# Fitting a nanobody to a helix-turn-helix regulator

A protein surface that mixes hydrophobic side chains with charged ones poses an awkward problem. A binder has to cover the greasy parts without stranding nearby charges away from water. Our site is such a surface, made of helices and loops on a helix-turn-helix transcriptional regulator from Bdellovibrionota, and our binder is a 125-residue nanobody.

Target sequence: MSKIKLQDILKVELKVRKLTLNSLAKECSIPPSVLHGWLHGTLPSAKNLHHVKTLSEHLEISIDKLLFGGRASEQQKLILFQSTFTDGKAQYKVTVEKIN

Starting nanobody: DVQLVESGGGSVQAGGSLRLSCAASGKTRDIFLIGWFRQAPGKEREGVAAGLWNYDLGYYADSVKGRFTVSLDNAENTVYLQMNSLKPEDTALYYCAAVTKDVDDIFSAEEYDYWGQGTQVTVSS

The predicted pose of the binder on its target:
Amino acid sequence: MSKIKLQDILKVELKVRKLTLNSLAKECSIPPSVLHGWLHGTLPSAKNLHHVKTLSEHLEISIDKLLFGGRASEQQKLILFQSTFTDGKAQYKVTVEKIN
Amino acid sequence: DVQLVESGGGSVQAGGSLRLSCAASGKTRDIFLIGWFRQAPGKEREGVAAGLWNYDLGYYADSVKGRFTVSLDNAENTVYLQMNSLKPEDTALYYCAAVTKDVDDIFSAEEYDYWGQGTQVTVSS
């Protein structure tokens, strides 16, 4: 089942930006208690959903990615090898696929 | 356990592009982060890119920001590193690595538990 991914993103964003929870709260003007709850697995509520938008804008991460992780590439075929290279004149893409 | 296999390395002239692949197998649902690391001859292994497993969200070292992009194919359990505008200083053995727990520094090789064998990238002038 899909989970809300906000907790995981907050953990990583704090580390990447070298911020404490309180510093991020101050930068976003989000109550520290709201961020603390999210960092520990509390889901956003109707009362604090506007803070999700604020966080999204500050981190420059879309709300879809912030809450649900976005979507990855489509599942299609088993690719054994894929690379792009150039010979100085043209760019080439090589794809090797397993065909069932 | 988690197994990782890199592919897609090769030789390219400066300004060119390459796309690396990292296929994950085993207990892939336990993965928290996937990272891309590189090691040039005579240098220490350095983190260049990382992403949360099953997210379309990447993080980058300053030296590669704007040139490298991480993406994930959930169906194939495969992470890609698209490398554009390559420079000779990008020449290195590139590794993907995985960790199943939270870490203090997403670019610290010492915090990653599972490693691939590496794939060579060579960028000539």

Every structure and binding outcome here comes from computation, and nothing has been measured. Residues are numbered sequentially along each chain, not by an antibody scheme. Each mutant is built on, and compared with, the best design so far. At first that is the starting nanobody, which has no reliable predicted binding pose.

## 1. Y55V

Grafting Y55V onto the starting nanobody greatly improves its predicted grip on the target. A defined complex appears, with Val55 in the binder's CDR2 loop resting against the target's Lys5, Ile9 and Gly69. Glycine has no side chain, so a partner can come very close, and compact valine probably fits where tyrosine cannot. This becomes the best design so far.

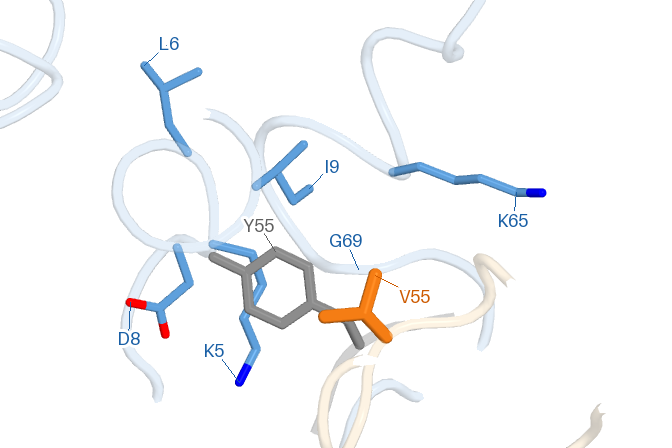
Y55V near target Lys5, Ile9 and Gly69, with the old side chain gray, the new one orange and target residues blue. The close-ups each come from a single predicted structure, whose polar contacts are dashed; the discussion ignores those that don't recur across predictions.

## 2. V103W

For V103W, the predicted binding call is weaker. The binder's Val103, in CDR3, makes a backbone hydrogen bond to target Lys15. Tryptophan keeps that bond and adds packing against Val12 and Lys15, but the pose shifts. Making room for the large ring may cost more than its contacts return. Valine stays.

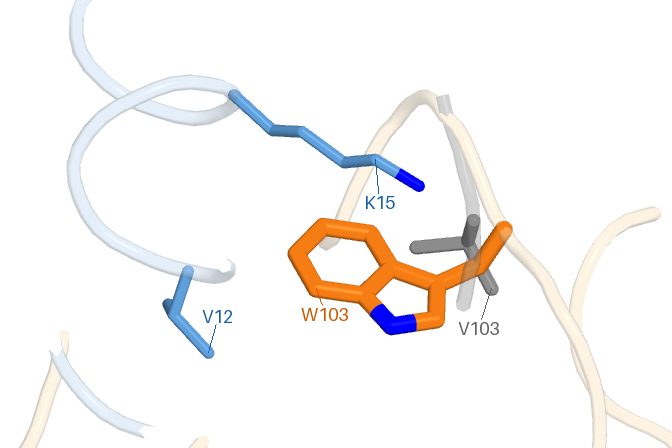
V103W beside target Val12 and Lys15, with the old binder overlaid on the new pose.

## 3. S108D

S108D likely makes the binder neither tighter nor looser. Neither serine nor aspartate at this CDR3 position holds a consistent contact with the target, so the added charge has no obvious partner. Ser108 is retained.

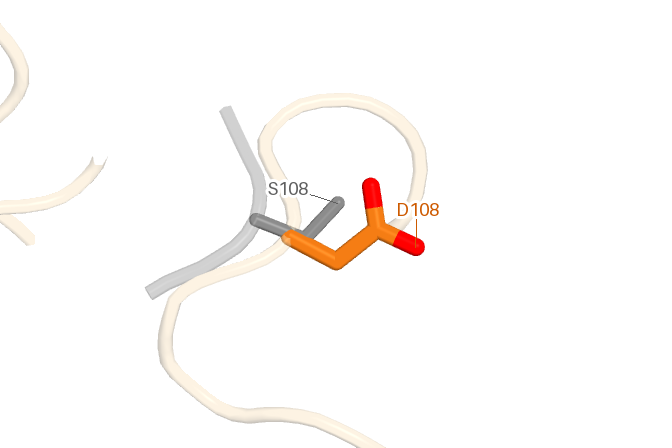
S108D, with no target residue near enough to draw.

## 4. D56G

Under D56G, the interface is expected to weaken. The binder's Asp56, in CDR2, lies against target Lys65, makes a backbone hydrogen bond to it, and pairs backbone to backbone with Gly69. Glycine keeps only the bond to Lys65, and the pose moves. Its flexibility may unsettle the loop, which would explain how removing a side chain costs a backbone bond. Asp56 stays.

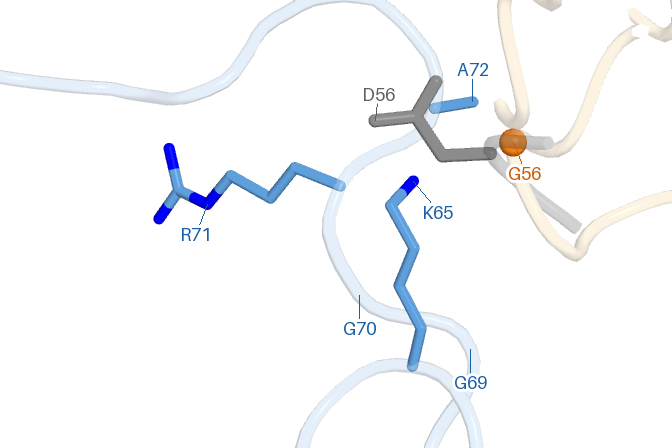
D56G near target Lys65, Gly69, Gly70 and Arg71.

## 5. I106Q

Our model suggests that I106Q severely hinders recognition of the target. The binder's Ile106, in CDR3, leans on target Val16, whereas the glutamine mutant has no dependable pose. A polar amide is probably a poor replacement in a contact between two hydrocarbon side chains. Isoleucine is kept.

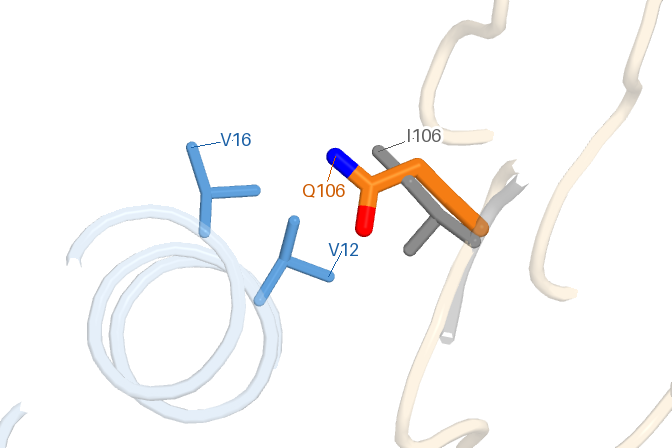
I106Q near target Val12 and Val16, with the mutant overlaid on the earlier pose.

## 6. F32L/D56Y/L57V/V103R

Per the model, binding after F32L/D56Y/L57V/V103R drops sharply. Beforehand, the binder's Phe32 in CDR1 covers target Asp8 and Val12, Asp56 holds Lys65 and Gly69, Leu57 touches Ile61, and Val103 bonds to Lys15. Afterward, no convincing complex forms. The set shrinks two hydrophobic side chains, puts a bulky ring at 56 and brings arginine toward a lysine. We cannot tell which matters most, and all four are dropped.

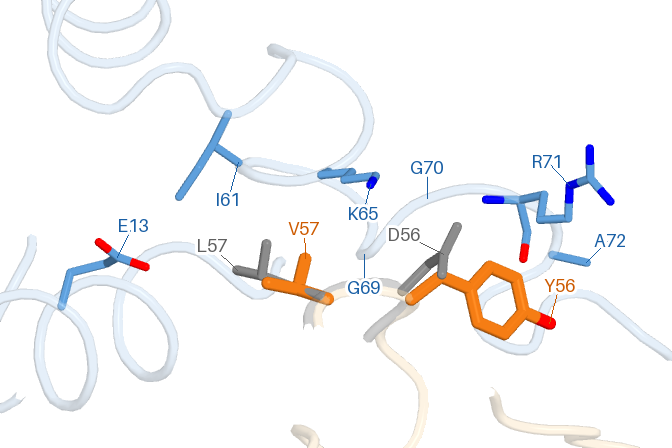
D56Y and L57V near target Ile61, Lys65 and Gly69, with the mutant overlaid on the earlier pose.

## 7. Y59K

Grafting Y59K onto the best design so far loosens its modelled grip. The binder's Tyr59, in CDR2, spans target Val12, Glu13 and Val16 and hydrogen-bonds to Glu13. Lysine forms a salt bridge with Glu13 and still reaches Val16, but gives up Val12 and sits near the positive Arg17. The binder also loses Phe32's contact with Val12 and Val103's bond to Lys15. The salt bridge apparently cannot repay these costs, so tyrosine stays.

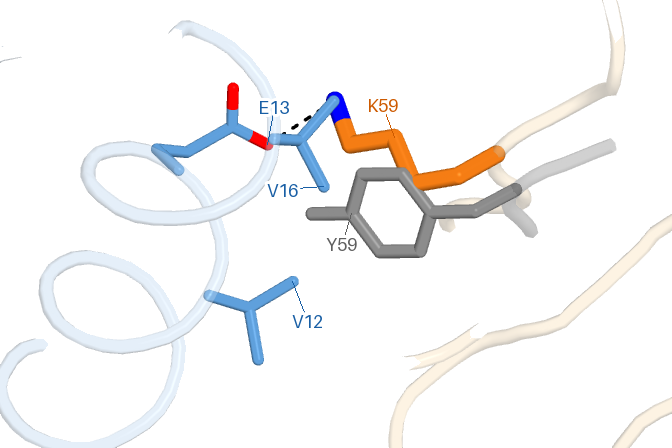
Y59K against target Val12, Glu13 and Val16.

## 8. D104W

The computed call for D104W is essentially no change. The binder's Asp104, in CDR3, only grazes target Lys15, and tryptophan does the same. Such different side chains faring alike suggests a position at the fringe of the interface. The mutation is not adopted.

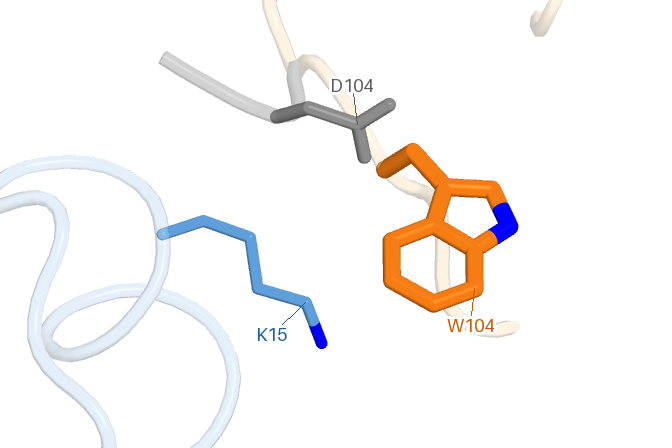
D104W near target Lys15.

## 9. V55F

V55F is predicted to make a much looser binder. Valine nestles against target Lys5, Ile9 and Gly69, but with phenylalanine the pose becomes uncertain, as it is with the original tyrosine. Phenylalanine lacks tyrosine's hydroxyl, so the shared problem is probably the bulk of the ring. Val55 remains.

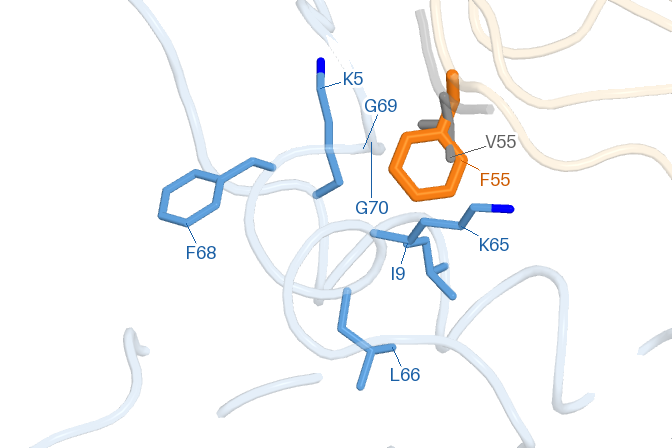
V55F near target Lys5, Ile9 and Gly69, with the mutant overlaid on the earlier pose.

## 10. Y59P

Under Y59P, the modelled interface becomes far weaker. Tyrosine's contacts with target Val12, Glu13 and Val16 give way to no settled pose at all. Proline lacks both the reach and the hydroxyl, and it may distort the binder's backbone too. Tyr59 is kept.

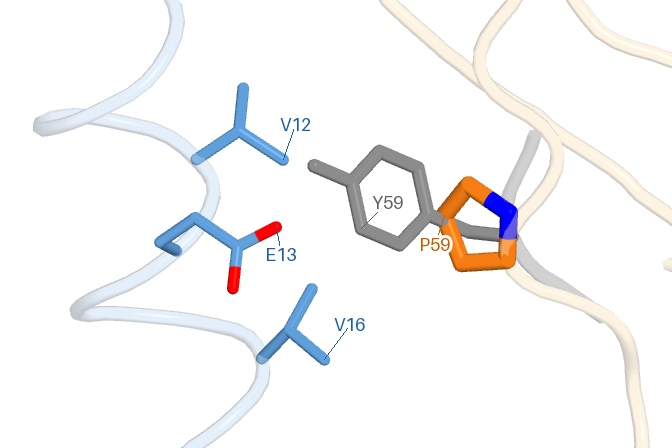
Y59P near target Val12, Glu13 and Val16, with the mutant overlaid on the earlier pose.

## 11. R29E

Our model suggests that R29E has little effect on recognition. This CDR1 position makes no lasting target contact as either arginine or glutamate, which probably explains why reversing its charge hardly registers. The best design so far still carries only Y55V.

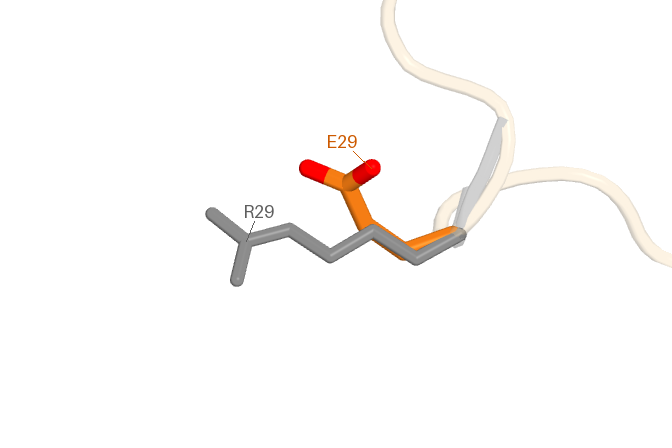
R29E, with the old binder overlaid on the new pose and no target residue close enough to show.

## 12. R29D/V55T/L57F/D104S

Per the model, binding after R29D/V55T/L57F/D104S moves upward. In CDR2, Leu57 touches only target Ile61, while Phe57 reaches Ile9, Ile61, Lys65 and Gly69. Thr55, about the size of valine, keeps Lys5 and Gly69 but lets go of Ile9. The binder's Asp56 trades its contacts with Lys65 for packing on Gly70. Position 29 still has no regular contact, and 104 still just brushes Lys15.

The broader packing of Phe57 is a plausible source of the gain, but no mutation can take the credit alone. All four carry forward in the new best design so far.

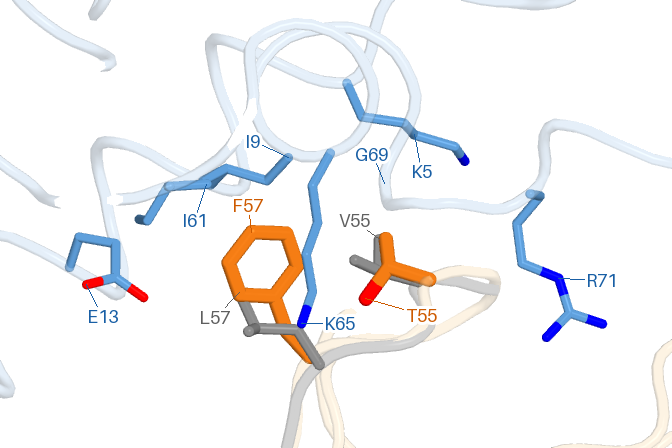
L57F and V55T among target Lys5, Ile9, Ile61, Lys65 and Gly69, with the old binder overlaid on the new pose.

## 13. N54D

Grafting on N54D leaves the predicted grip about the same. The binder's Asn54, in CDR2, skims target Lys5 and Arg71, and aspartate forms a salt bridge with Arg71. The attraction may only just offset the cost of pulling both charges from water. Asn54 stays.

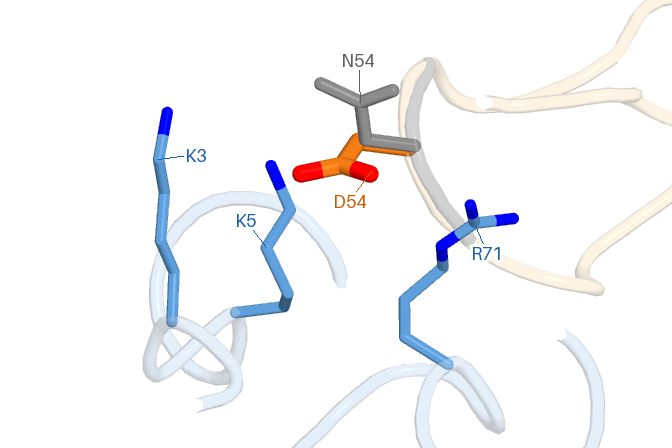
N54D near target Lys3, Lys5 and Arg71.

## 14. L52D

For L52D, the predicted call is much weaker binding. The binder's Leu52, in CDR2, sits against target Asp8 and Ile9, and the mutant finds no trustworthy pose. Aspartate would put a negative charge beside both another carboxylate and a hydrophobic side chain, likely a double penalty. It is discarded.

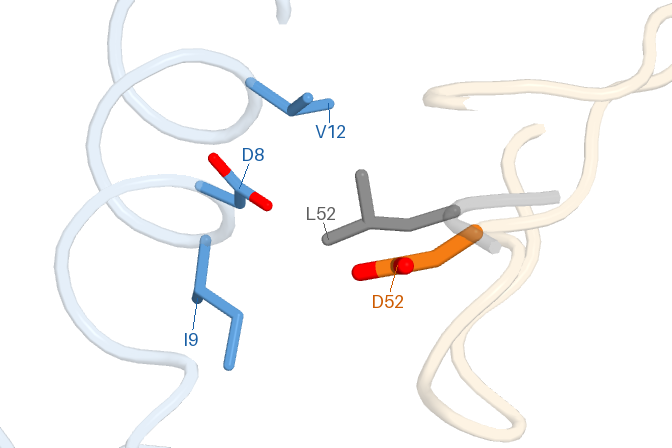
L52D near target Asp8, Ile9 and Val12, with the mutant overlaid on the earlier pose.

## 15. Y59S

Y59S likely makes the binder far looser. Tyrosine bridges target Val12, Glu13 and Val16, while serine leaves the complex poorly defined. A hydroxyl without the ring seems insufficient. Reach may explain why long lysine does less harm here than short serine or proline. Tyrosine stays.

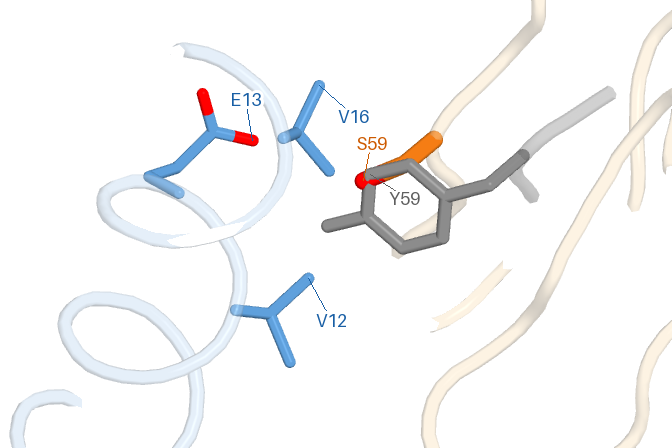
Y59S near target Val12, Glu13 and Val16.

## 16. F57V

Under F57V, the interface is predicted to weaken. Valine keeps phenylalanine's contacts with target Ile9 and Gly69 but loses Ile61 and Lys65. Elsewhere, the binder's Leu72 meets target Arg71, and its Asp102 comes off Lys11. Valine seems too small to span this patch, so Phe57 is retained.

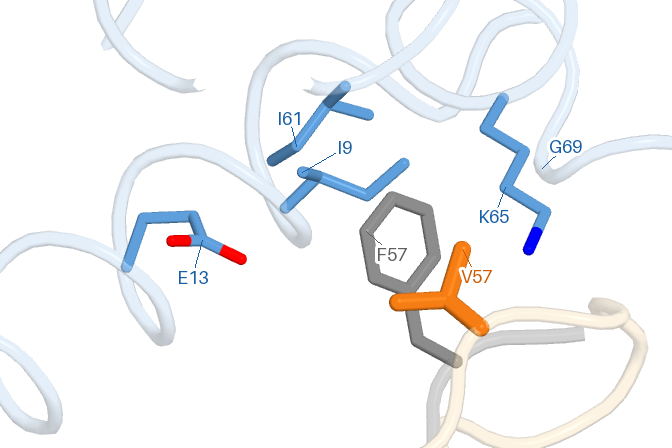
F57V among target Ile9, Ile61, Lys65 and Gly69.

## 17. F57W

Our model suggests that F57W strongly hinders recognition. Where phenylalanine meets target Ile9, Ile61, Lys65 and Gly69, tryptophan holds no persistent contact. The binder's Val103 also loses its bond to Lys15. With valine apparently too small, the double ring looks too large. Phe57 stays.

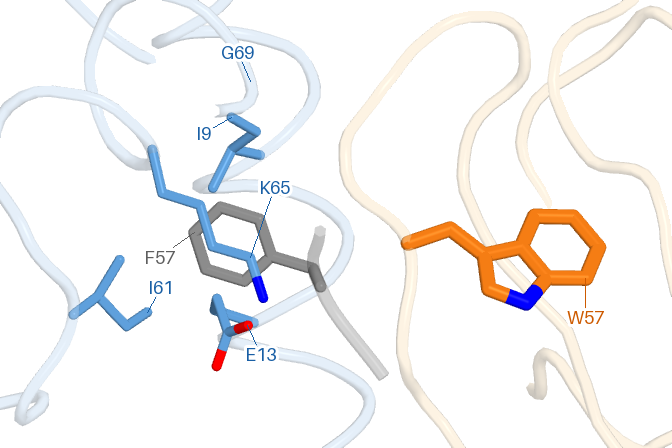
F57W near target Ile9, Ile61, Lys65 and Gly69.

## 18. L52I

Per the model, binding after L52I rises. Isoleucine keeps leucine's contacts with target Asp8 and Ile9 and adds Val12, which the binder's Ile106 now touches too. The two side chains are isomers, so the gain probably comes from shape: branching nearer the backbone seems to suit this helix face. The mutation is kept.

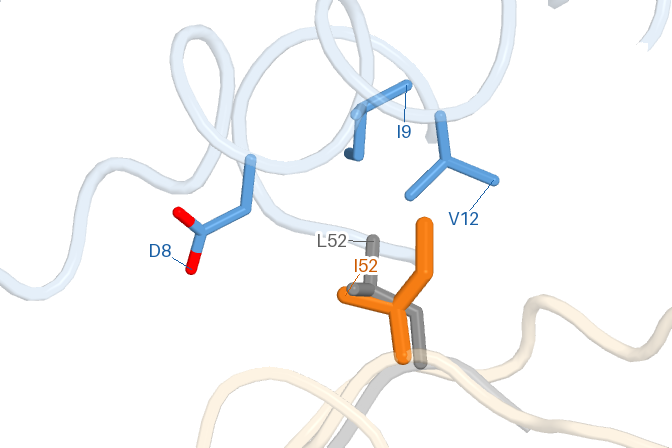
L52I against target Asp8, Ile9 and Val12.

## What this target wants

The best design overall carries R29D/L52I/Y55T/L57F/D104S. It has a confidently modelled interface and is predicted to bind far better than the start.

Final nanobody: DVQLVESGGGSVQAGGSLRLSCAASGKTDDIFLIGWFRQAPGKEREGVAAGIWNTDFGYYADSVKGRFTVSLDNAENTVYLQMNSLKPEDTALYYCAAVTKDVSDIFSAEEYDYWGQGTQVTVSS

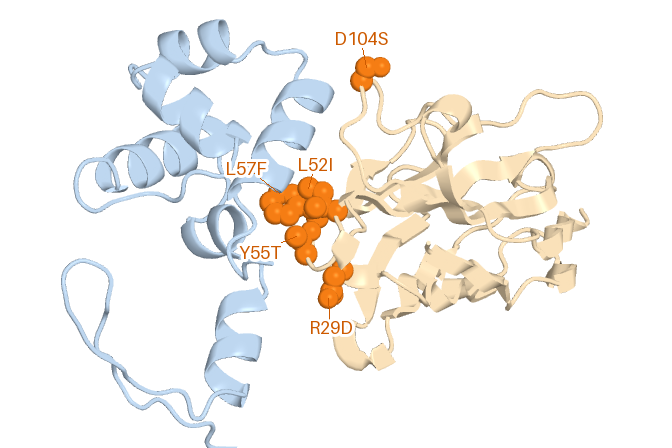
The final complex, with the target pale blue, the binder pale orange and side chains that differ from the start as orange spheres.

The predictions favor well-fitted hydrophobic cover for the target's Ile9, Val12, Val16 and Ile61, supplied largely by CDR2. On the binder, that means isoleucine at 52, a compact valine or threonine at 55, phenylalanine at 57, and tyrosine at 59, which also hydrogen-bonds to Glu13. Phe32 and Ile106 join in around target Val12.

Polar contacts frame this core. The binder's Trp53 and Val103 make backbone hydrogen bonds to target Lys5 and Lys15. Asp56 pairs with the backbone of Gly69 and forms a salt bridge with Arg71, while Asp102 forms one with Lys15. Binder positions 29, 54, 104 and 108 appear tolerant of the changes tried.

The predictions argue against aromatic rings at 55, tryptophan at 57 or 103, valine at 57, glycine at 56, aspartate at 52, glutamine at 106, and giving up Tyr59. On this surface, they reward side chains of the right size and shape more than an extra salt bridge.